# Antibody mutations at the interface with TIC 32

The target is the chloroplastic short-chain dehydrogenase TIC 32 from Phaseoleae.

Target sequence (residues written without a prefix): MWVWPFSRKGGSGFSSSSTAEEVTHGIDGTYLTAIVTGASSGIGAETARVLALRGVHVIMGVIDMIGANNVKEAILKQIPTAKVDIMELDLSSMESVRNFAAKFNSSGLPLNILM

Starting antibody Fv (heavy chain H: and light chain L:, each numbered sequentially): VH: EVQLVQSGAEVKKPGASVKVSCKASGYTFDSHHMHWVRQAPGQGLEWIGYIYPGNGDTTYRRKFQGRVTMTADTSTSTVYMELSSLRSEDTAVYYCARLGGYNRYFAYWGQGTLVTVSS VL: DVQVTQSPSSLSASVGDRVTITCRSSQSLPDFIPDKDVSWYLHKPGKAPQLLIYEASNRASGVPDRFSGSGSGTDFTLTISSLQPEDFATYYCQQWLNYTHTFGQGTKVEIK

Here is the predicted structure of the unmutated complex.
């Protein structure tokens, strides 16, 4: 959330109005993997975009597969070399969470960032 | 213009160490990983590992773990690779290399440094 | 560890011939990752390797149109549509898998 009902200052010299793009500038995420939940819209979609912009391999964990596909296509249009993949995840279902975890663990990918 | 310029050839005895340098120019040094790749005579290319000069993080292929150390000096934009306990099998041309942007391919290569390990 | 195998290990061909080199990974990728992180390099003695193809099928800047790449999953190919005298070299594929860069053993192309 980068819109505040109150004022605060970041320790990095960034303000509450800073974008994720500004705060991640100069970071090379090429060897990082992130899971972004709720990535089919809103802040989740923007988080996925900025991480992908910095080379992070983004796994979008979503219920809305169509919405996530639209976000992925938009990211690839802006960043053709982005590495973005989609996995179904229903956080209200223990079976879905177990299936997601099993599938992710079997991939051999590291988990560096969870959002 | 990205350029990677390496130190000159080395001749070493078994059991010694060698330290090869790679001076980078034409980009923001501490914002990109630097890799090392070698080729022994009659062999293919072999990835050794990388260093991220921005924070000093390193990753080494398992075969080299414990014998290789990579360091970076941001004031001179130079990466070093030190290989210890040298064996004759370590005779090779050693290359530094950088990825193309955030992609996973080696777009920029140093000229190579021949390291010869002989009795 | 993932192994990457090139075929053939060497070949002889005449100028103008079509040459195909294959690269195969020892491991299948997860279904949700249609991974195409494969690149091809040309390497001549005394010179640094030169990038030819990235992301399986994209030619690097300045690489002639006779070079093309294709493939997906575990199987990838490099094709030289009309071999030229300057194309004698050793060719390497390189796969990025599980944050490790693995080169194939190389294919030496000799011009008759």
């Amino acid at each position: 959330m980068w819109v505040w009902p109150f004022s605060r200052k970041g320790g990095s010299g960034f303000s509450s109005s800073s974008t994720a793009e500004e705060v991640t500038h100069g970071i090379d995420g090429t060897y990082l993997t992130a899971i972004v939940t709720g990535a089919s819209s809103g802040i989740g979609a923007e988080t996925a975009r900025v991480l992908a912009l910095r080379g992070v391999h983004v796994i979008m964990g979503v219920i809305d597969m169509i919405g996530a596909n639209n976000v992925k296509e938009a990211i690839l249009k802006q960043i053709p070399t982005a590495k973005v993949d989609i996995m179904e995840l229903d956080l209200s279902s223990m079976e879905s969470v177990r299936n997601f975890a099993a599938k992710f663990n079997s991939s051999g990918l590291p988990l560096n960032i969870l959002m | 213009e990205v350029q990677l310029v390496q130190s000159g050839a080395e001749v070493k005895k078994p059991g010694a160490s060698v330290k090869v340098s790679c001076k980078a120019s034409g980009y923001t040094f501490d914002s990109h990983h630097m890799h090392w790749v070698r080729q022994a005579p009659g062999q293919g290319l072999e990835w050794i590992g990388y260093i991220y000069p921005g924070n000093g993080d390193t990753t080494y292929r398992r075969k080299f773990q414990g014998r290789v150390t990579m360091t970076a000096d941001t004031s001179t934009s130079t990466v070093y690779m030190e290989l210890s306990s040298l064996r004759s099998e370590d005779t090779a041309v050693y290359y530094c290399a950088r990825l193309g942007g955030y992609n996973r391919y080696f777009a920029y290569w140093g000229q190579g440094t021949l390291v010869t390990v002989s009795s | 560890d993932v192994q990457v195998t090139q075929s053939p290990s060497s070949l002889s061909a005449s100028v103008g011939d079509r040459v195909t080199i294959t690269c195969r990974s020892s491991q299948s990728l997860p279904d949700f990752i249609p991974d195409k992180d494969v690149s091809w390099y040309l390497h001549k003695p005394g010179k640094a390797p030169q990038l030819l193809i990235y992301e399986a099928s994209n030619r690097a800047s300045g690489v002639p149109d006779r070079f093309s790449g294709s493939g997906s999953g575990t199987d990838f190919t490099l094709t030289i549509s009309s071999l030229q005298p300057e194309d004698f070299a050793t060719y390497y594929c390189q796969q990025w898998l599980n944050y490790t860069h693995t080169f194939g053993q190389g294919t030496k192309v000799e011009i008759k």

All structures and binding outcomes here are computed predictions, not measurements.

## CDR-L1 and CDR-H1

Round 1. L:F32 rests against target residues I59, M87, K103, S107 and L109. How would binding shift with L:F32W?

Prediction: It would probably strengthen, and this variant becomes the current lead. Tryptophan keeps I59, M87 and K103, gives up S107 and L109, and reaches D85. The larger ring may cover the target's strands better. Elsewhere, H:R104 comes close to the similarly charged K83.

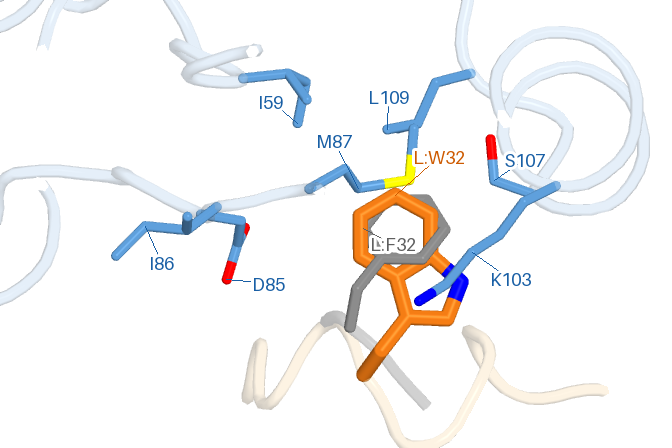
L:F32W near I59, D85, M87 and K103, with the old side chain gray, the new one orange and target residues blue. In every panel, a dashed line is a polar contact in that particular model; the text goes by what most predictions agree on, which may be fewer bonds.

Round 2. H:H33 contacts D28 and Y31, hydrogen bonding to D28 through both side chain and backbone. Is binding lower or higher after H:H33I?

Prediction: Neither; modelled binding is essentially the same, so the current lead stays. Isoleucine retains both contacts and the backbone bond, suggesting that the side-chain bond is dispensable if the replacement fits.

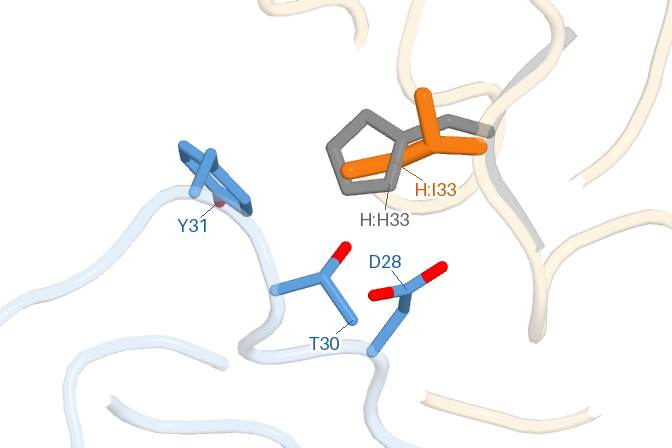
H:H33I beside D28, T30 and Y31.

Round 3. H:S31 hydrogen bonds to the backbone of G26, while H:H33 meets D28 and Y31. Would you expect H:S31T/H:H33W to help the antibody engage?

Prediction: No, it should hinder engagement severely. The complex cannot be modelled reliably, leaving the new contacts unknown. Tryptophan may crowd the target loop, but the two mutations' effects cannot be separated.

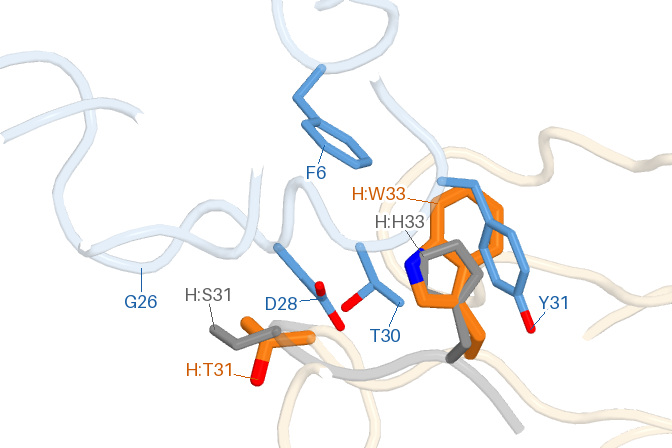
H:S31T/H:H33W with G26, D28, T30 and Y31.

Round 4. The current lead still has H:H33 bonded to D28. True or false: H:H33D would favor binding.

Prediction: False; it is expected to disfavor binding strongly. No dependable arrangement of the complex emerges. A plausible cause is repulsion between the new carboxylate and that of D28.

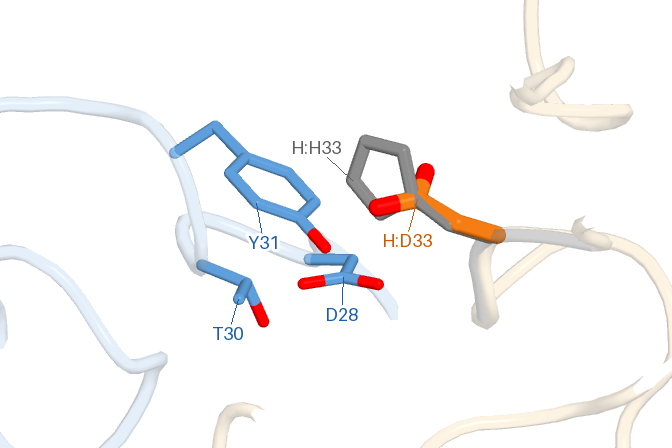
H:H33D laid onto the earlier design's pose, near D28, T30 and Y31.

## CDR-H3

Round 5. H:Y102 lies against D28, R54 and G55, and its backbone hydrogen bonds to T30. How would binding shift with H:Y102T?

Prediction: It would likely weaken. Threonine keeps T30, R54 and G55 but misses D28, and H:H33 loses its backbone bond to D28 too. The ring's reach probably helps seat this target loop.

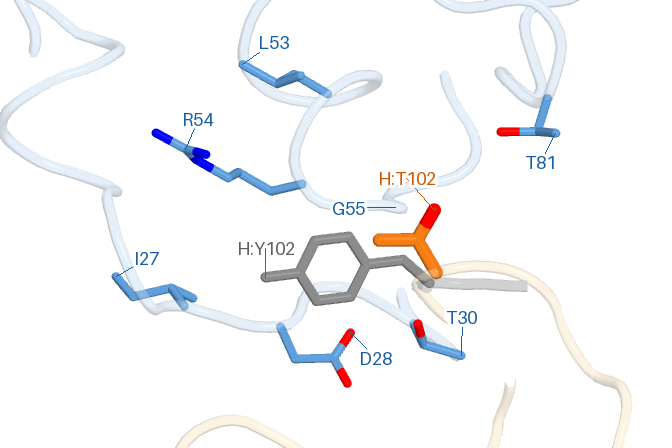
H:Y102T among D28, T30, R54 and G55.

Round 6. H:Y102A replaces the same tyrosine spanning D28, R54 and G55. Is binding lower or higher than in the current lead?

Prediction: Computed binding is much lower, with no trustworthy placement of the antibody. A methyl group presumably preserves even less of the tyrosine's packing than threonine does.

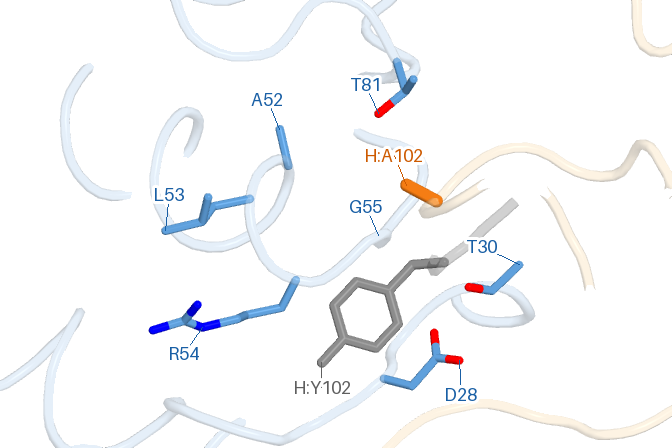
H:Y102A with D28, T30, R54 and G55.

Round 7. H:R104 hydrogen bonds to the backbone of T30 and touches both T30 and the positively charged K83. Would you expect H:R104Q to help engagement?

Prediction: No, it should be a major hindrance. The modelled complex is too uncertain to show contacts. Arginine's length and hydrogen bonding may be worth more than relief from a neighboring like charge.

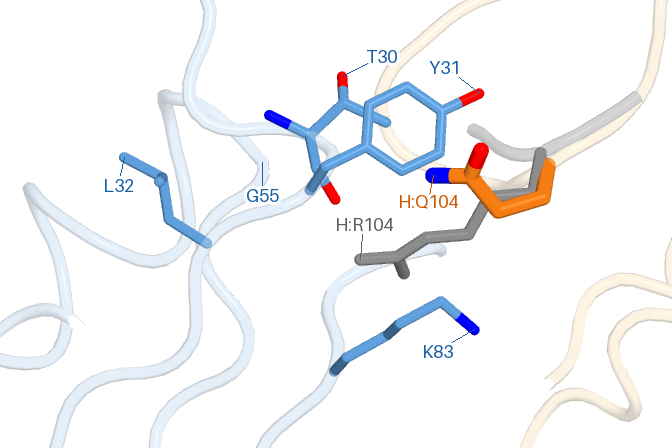
H:R104Q laid onto the earlier design's pose, near T30, Y31 and K83.

## The target loops around P110 and D28

Round 8. L:Y99 leans on P110 and hydrogen bonds to the backbone of G108. True or false: L:Y99K would favor binding.

Prediction: True; predicted binding improves, and the mutation joins L:F32W in the current lead. Lysine loses the hydrogen bond and only grazes P110, so the contacts do not explain the gain.

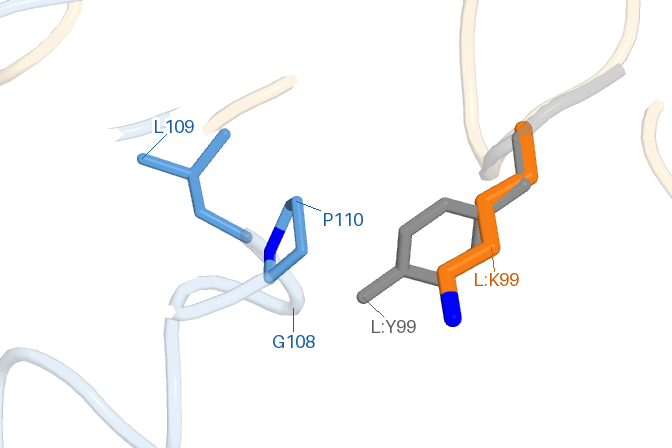
L:Y99K beside G108, L109 and P110.

Round 9. In the current lead, H:H33 touches D28, T30 and Y31, with its hydrogen bonds to D28 intact. How would binding shift with H:H33Y?

Prediction: It would likely weaken. Tyrosine still meets D28 and Y31 but loses the bonds to D28. Elsewhere, H:N103 leaves T81 and the L:D35 salt bridge to K83 breaks. The larger ring may shift the antibody enough to cost the backbone bond that isoleucine preserves.

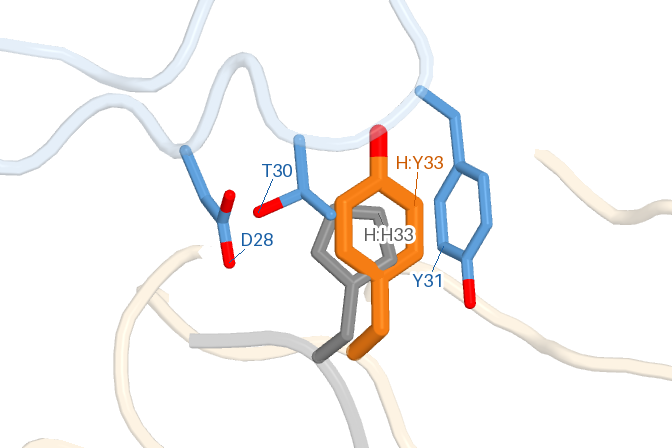
H:H33Y near D28, T30 and Y31.

Round 10. L:I33 makes a hydrophobic contact with L109. Is binding lower or higher after L:I33F?

Prediction: Modelled binding is far lower. Phenylalanine keeps L109 and adds H57, but L:W32 loses I59, L:E55 loses T81, and H:N103 no longer hydrogen bonds to T81. Accommodating a rigid ring here seems to disturb contacts elsewhere.

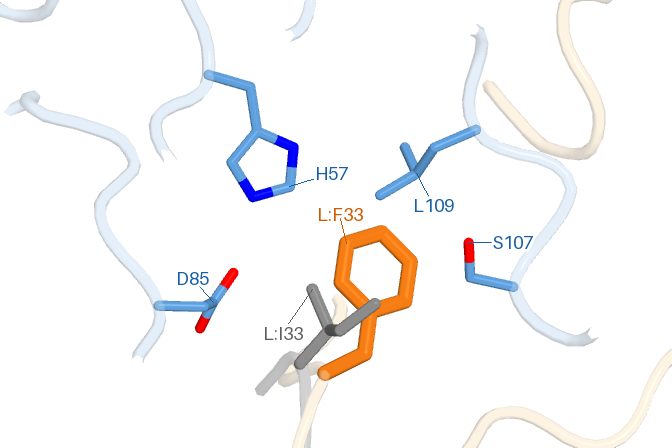
L:I33F among H57, D85, S107 and L109.

Round 11. L:I33K replaces the same isoleucine beside L109. Would you expect it to help the current lead engage?

Prediction: No, it should hinder engagement, though less than phenylalanine. Lysine reaches H57, D85 and L109 without forming a salt bridge, and L:P30 loses S107. A flexible chain may fit more easily than a ring, while its charge may be poorly suited to the surroundings of L109.

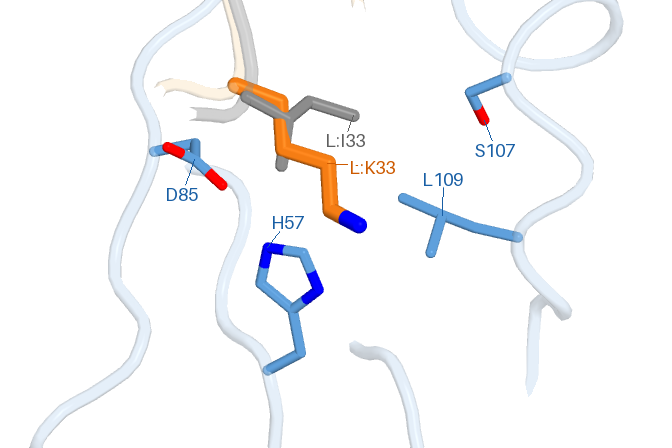
L:I33K among H57, D85, S107 and L109.

## CDR-H2, CDR-H1 and CDR-L1

Round 12. H:Y52 lies against D28 and hydrogen bonds to its backbone, while L:W32 covers I59, M87 and K103. True or false: H:Y52N/L:W32E would favor binding.

Prediction: False; it is expected to disfavor binding. Asparagine only brushes D28, and glutamate finds no lasting contact. The side-chain bonds from H:H33 to D28 and H:H35 to Y31 also disappear. Lost aromatic packing is a likely cause, though neither mutation can be blamed individually.

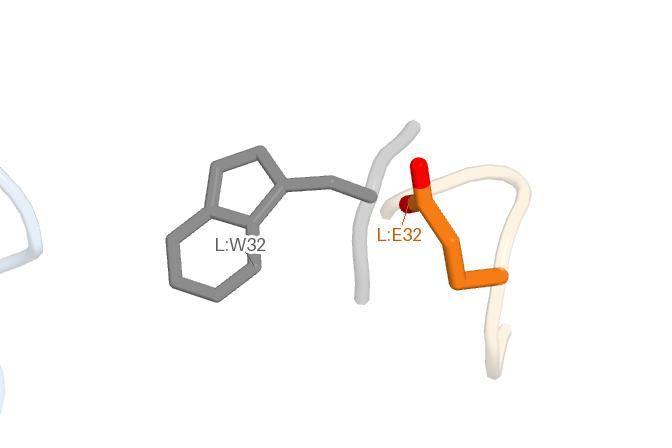
L:W32E with the old binder laid onto the new pose and no target residue close enough to draw.

Round 13. H:D30 makes only glancing contact with G26. How would binding shift with H:D30T?

Prediction: It would probably not shift, and the current lead is retained. Threonine likewise just skims G26, suggesting that this position is too peripheral for the exchange to matter.

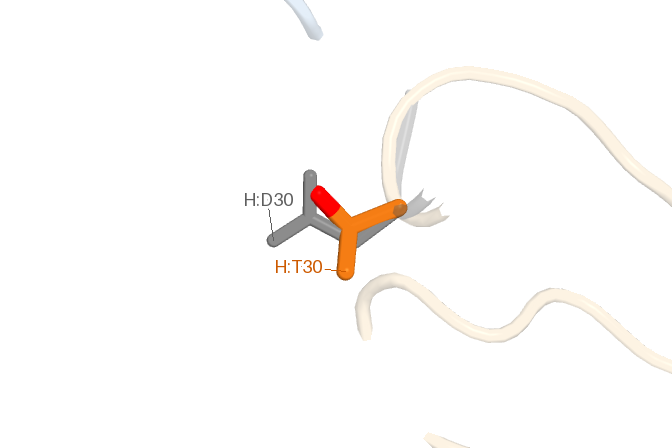
H:D30T, with no target residue close enough to draw.

Round 14. H:Y52 bonds to the backbone of D28, and L:D35 forms a salt bridge with K83. Is binding lower or higher after H:Y52T/L:D35S?

Prediction: Computed binding is lower. Threonine has no stable partner, and serine scarcely reaches K83. H:S31 loses its bond to G26, and H:H33 its side-chain bond to D28. As in round 12, removing H:Y52 may loosen the hold on this loop, but the accompanying mutation could also contribute.

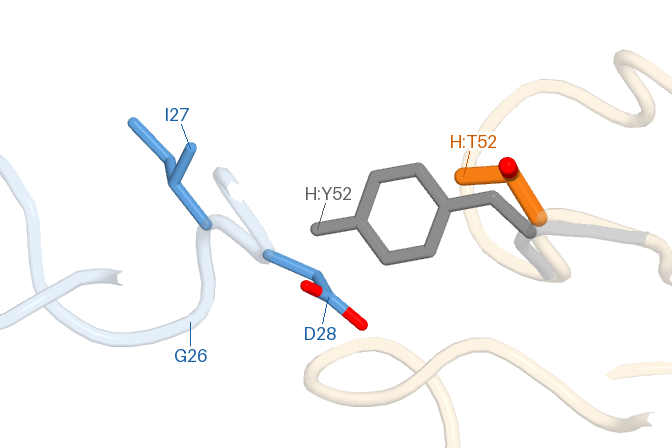
H:Y52T near G26, I27 and D28.

Round 15. L:P34 lightly brushes D85, while L:D35 pairs with K83. Would you expect L:P34T/L:D35Y to help engagement?

Prediction: Yes, it should help, and both mutations enter the current lead. Threonine hydrogen bonds to K72 and D85, and its backbone also bonds to D85. Tyrosine trades the salt bridge for packing against H57 and K83. Unlike proline, threonine offers a hydroxyl and a backbone NH, which probably suit this polar patch, but either mutation or both could supply the gain.

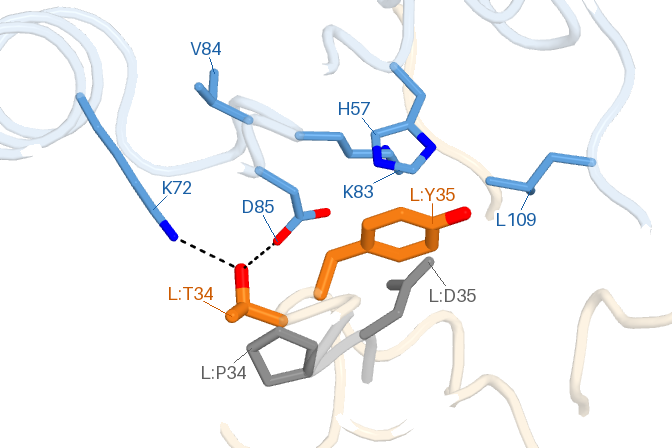
L:P34T/L:D35Y with H57, K72, K83 and D85.

Round 16. H:S31 touches G26 and hydrogen bonds to its backbone. True or false: H:S31N would favor binding.

Prediction: False; predicted binding is essentially unaffected, so serine stays. Asparagine keeps the contact without the hydrogen bond, which suggests that this bond contributes little.

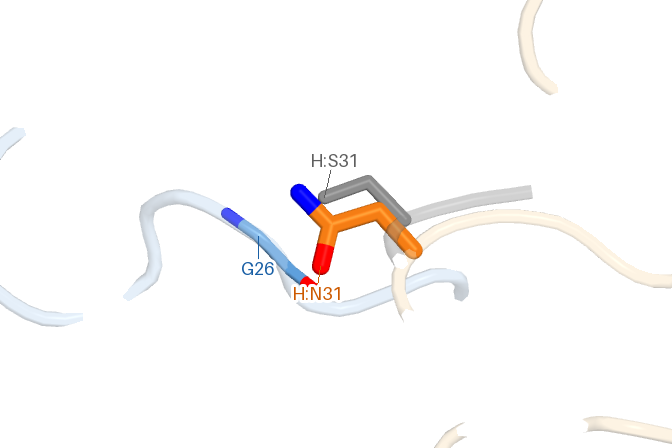
H:S31N beside G26.

## The interface as a whole

The best design carries L:F32W/L:P34T/L:D35Y/L:Y99K with an unchanged heavy chain. Its interface is confidently modelled, and it is predicted to bind far better than the starting antibody.

Final sequence: VH: EVQLVQSGAEVKKPGASVKVSCKASGYTFDSHHMHWVRQAPGQGLEWIGYIYPGNGDTTYRRKFQGRVTMTADTSTSTVYMELSSLRSEDTAVYYCARLGGYNRYFAYWGQGTLVTVSS VL: DVQVTQSPSSLSASVGDRVTITCRSSQSLPDWITYKDVSWYLHKPGKAPQLLIYEASNRASGVPDRFSGSGSGTDFTLTISSLQPEDFATYYCQQWLNKTHTFGQGTKVEIK

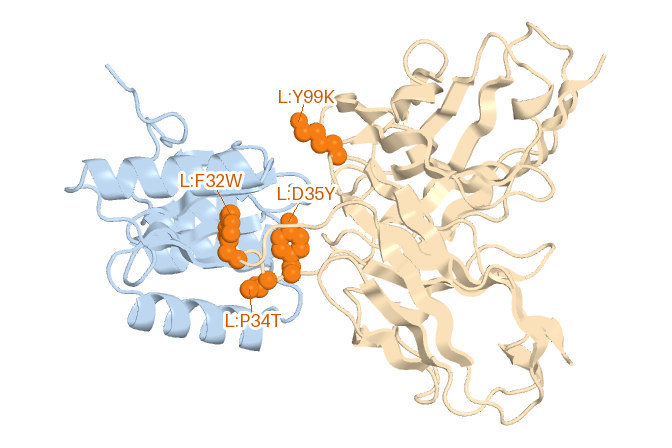
The final complex, with the target pale blue, the binder pale orange and side chains that differ from the start shown as orange spheres.

On the light chain, the predictions favor tryptophan at L:32 over I59, M87 and K103, and isoleucine at L:33 beside L109. They also favor threonine at L:34, bonding to K72 and D85, together with tyrosine at L:35 against H57 and K83. Lysine is preferred to tyrosine at L:99, for reasons the contacts leave open.

On the heavy chain, they favor preserving the hold on the target loop from D28 to Y31. That means a medium-sized residue such as histidine or isoleucine at H:33, tyrosine at H:102, arginine at H:104 and probably tyrosine at H:52. H:H35, H:Y50, H:L99, L:W96 and L:H101 surround Y31, though their importance is untested. The edge positions H:30 and H:31 tolerate the polar exchanges tried singly.

The predictions disfavor an acid or a large aromatic at H:33, small side chains at H:102, glutamine at H:104, and phenylalanine or lysine at L:33. A mutation that adds local contacts can still lower predicted binding if it unsettles the rest of the interface.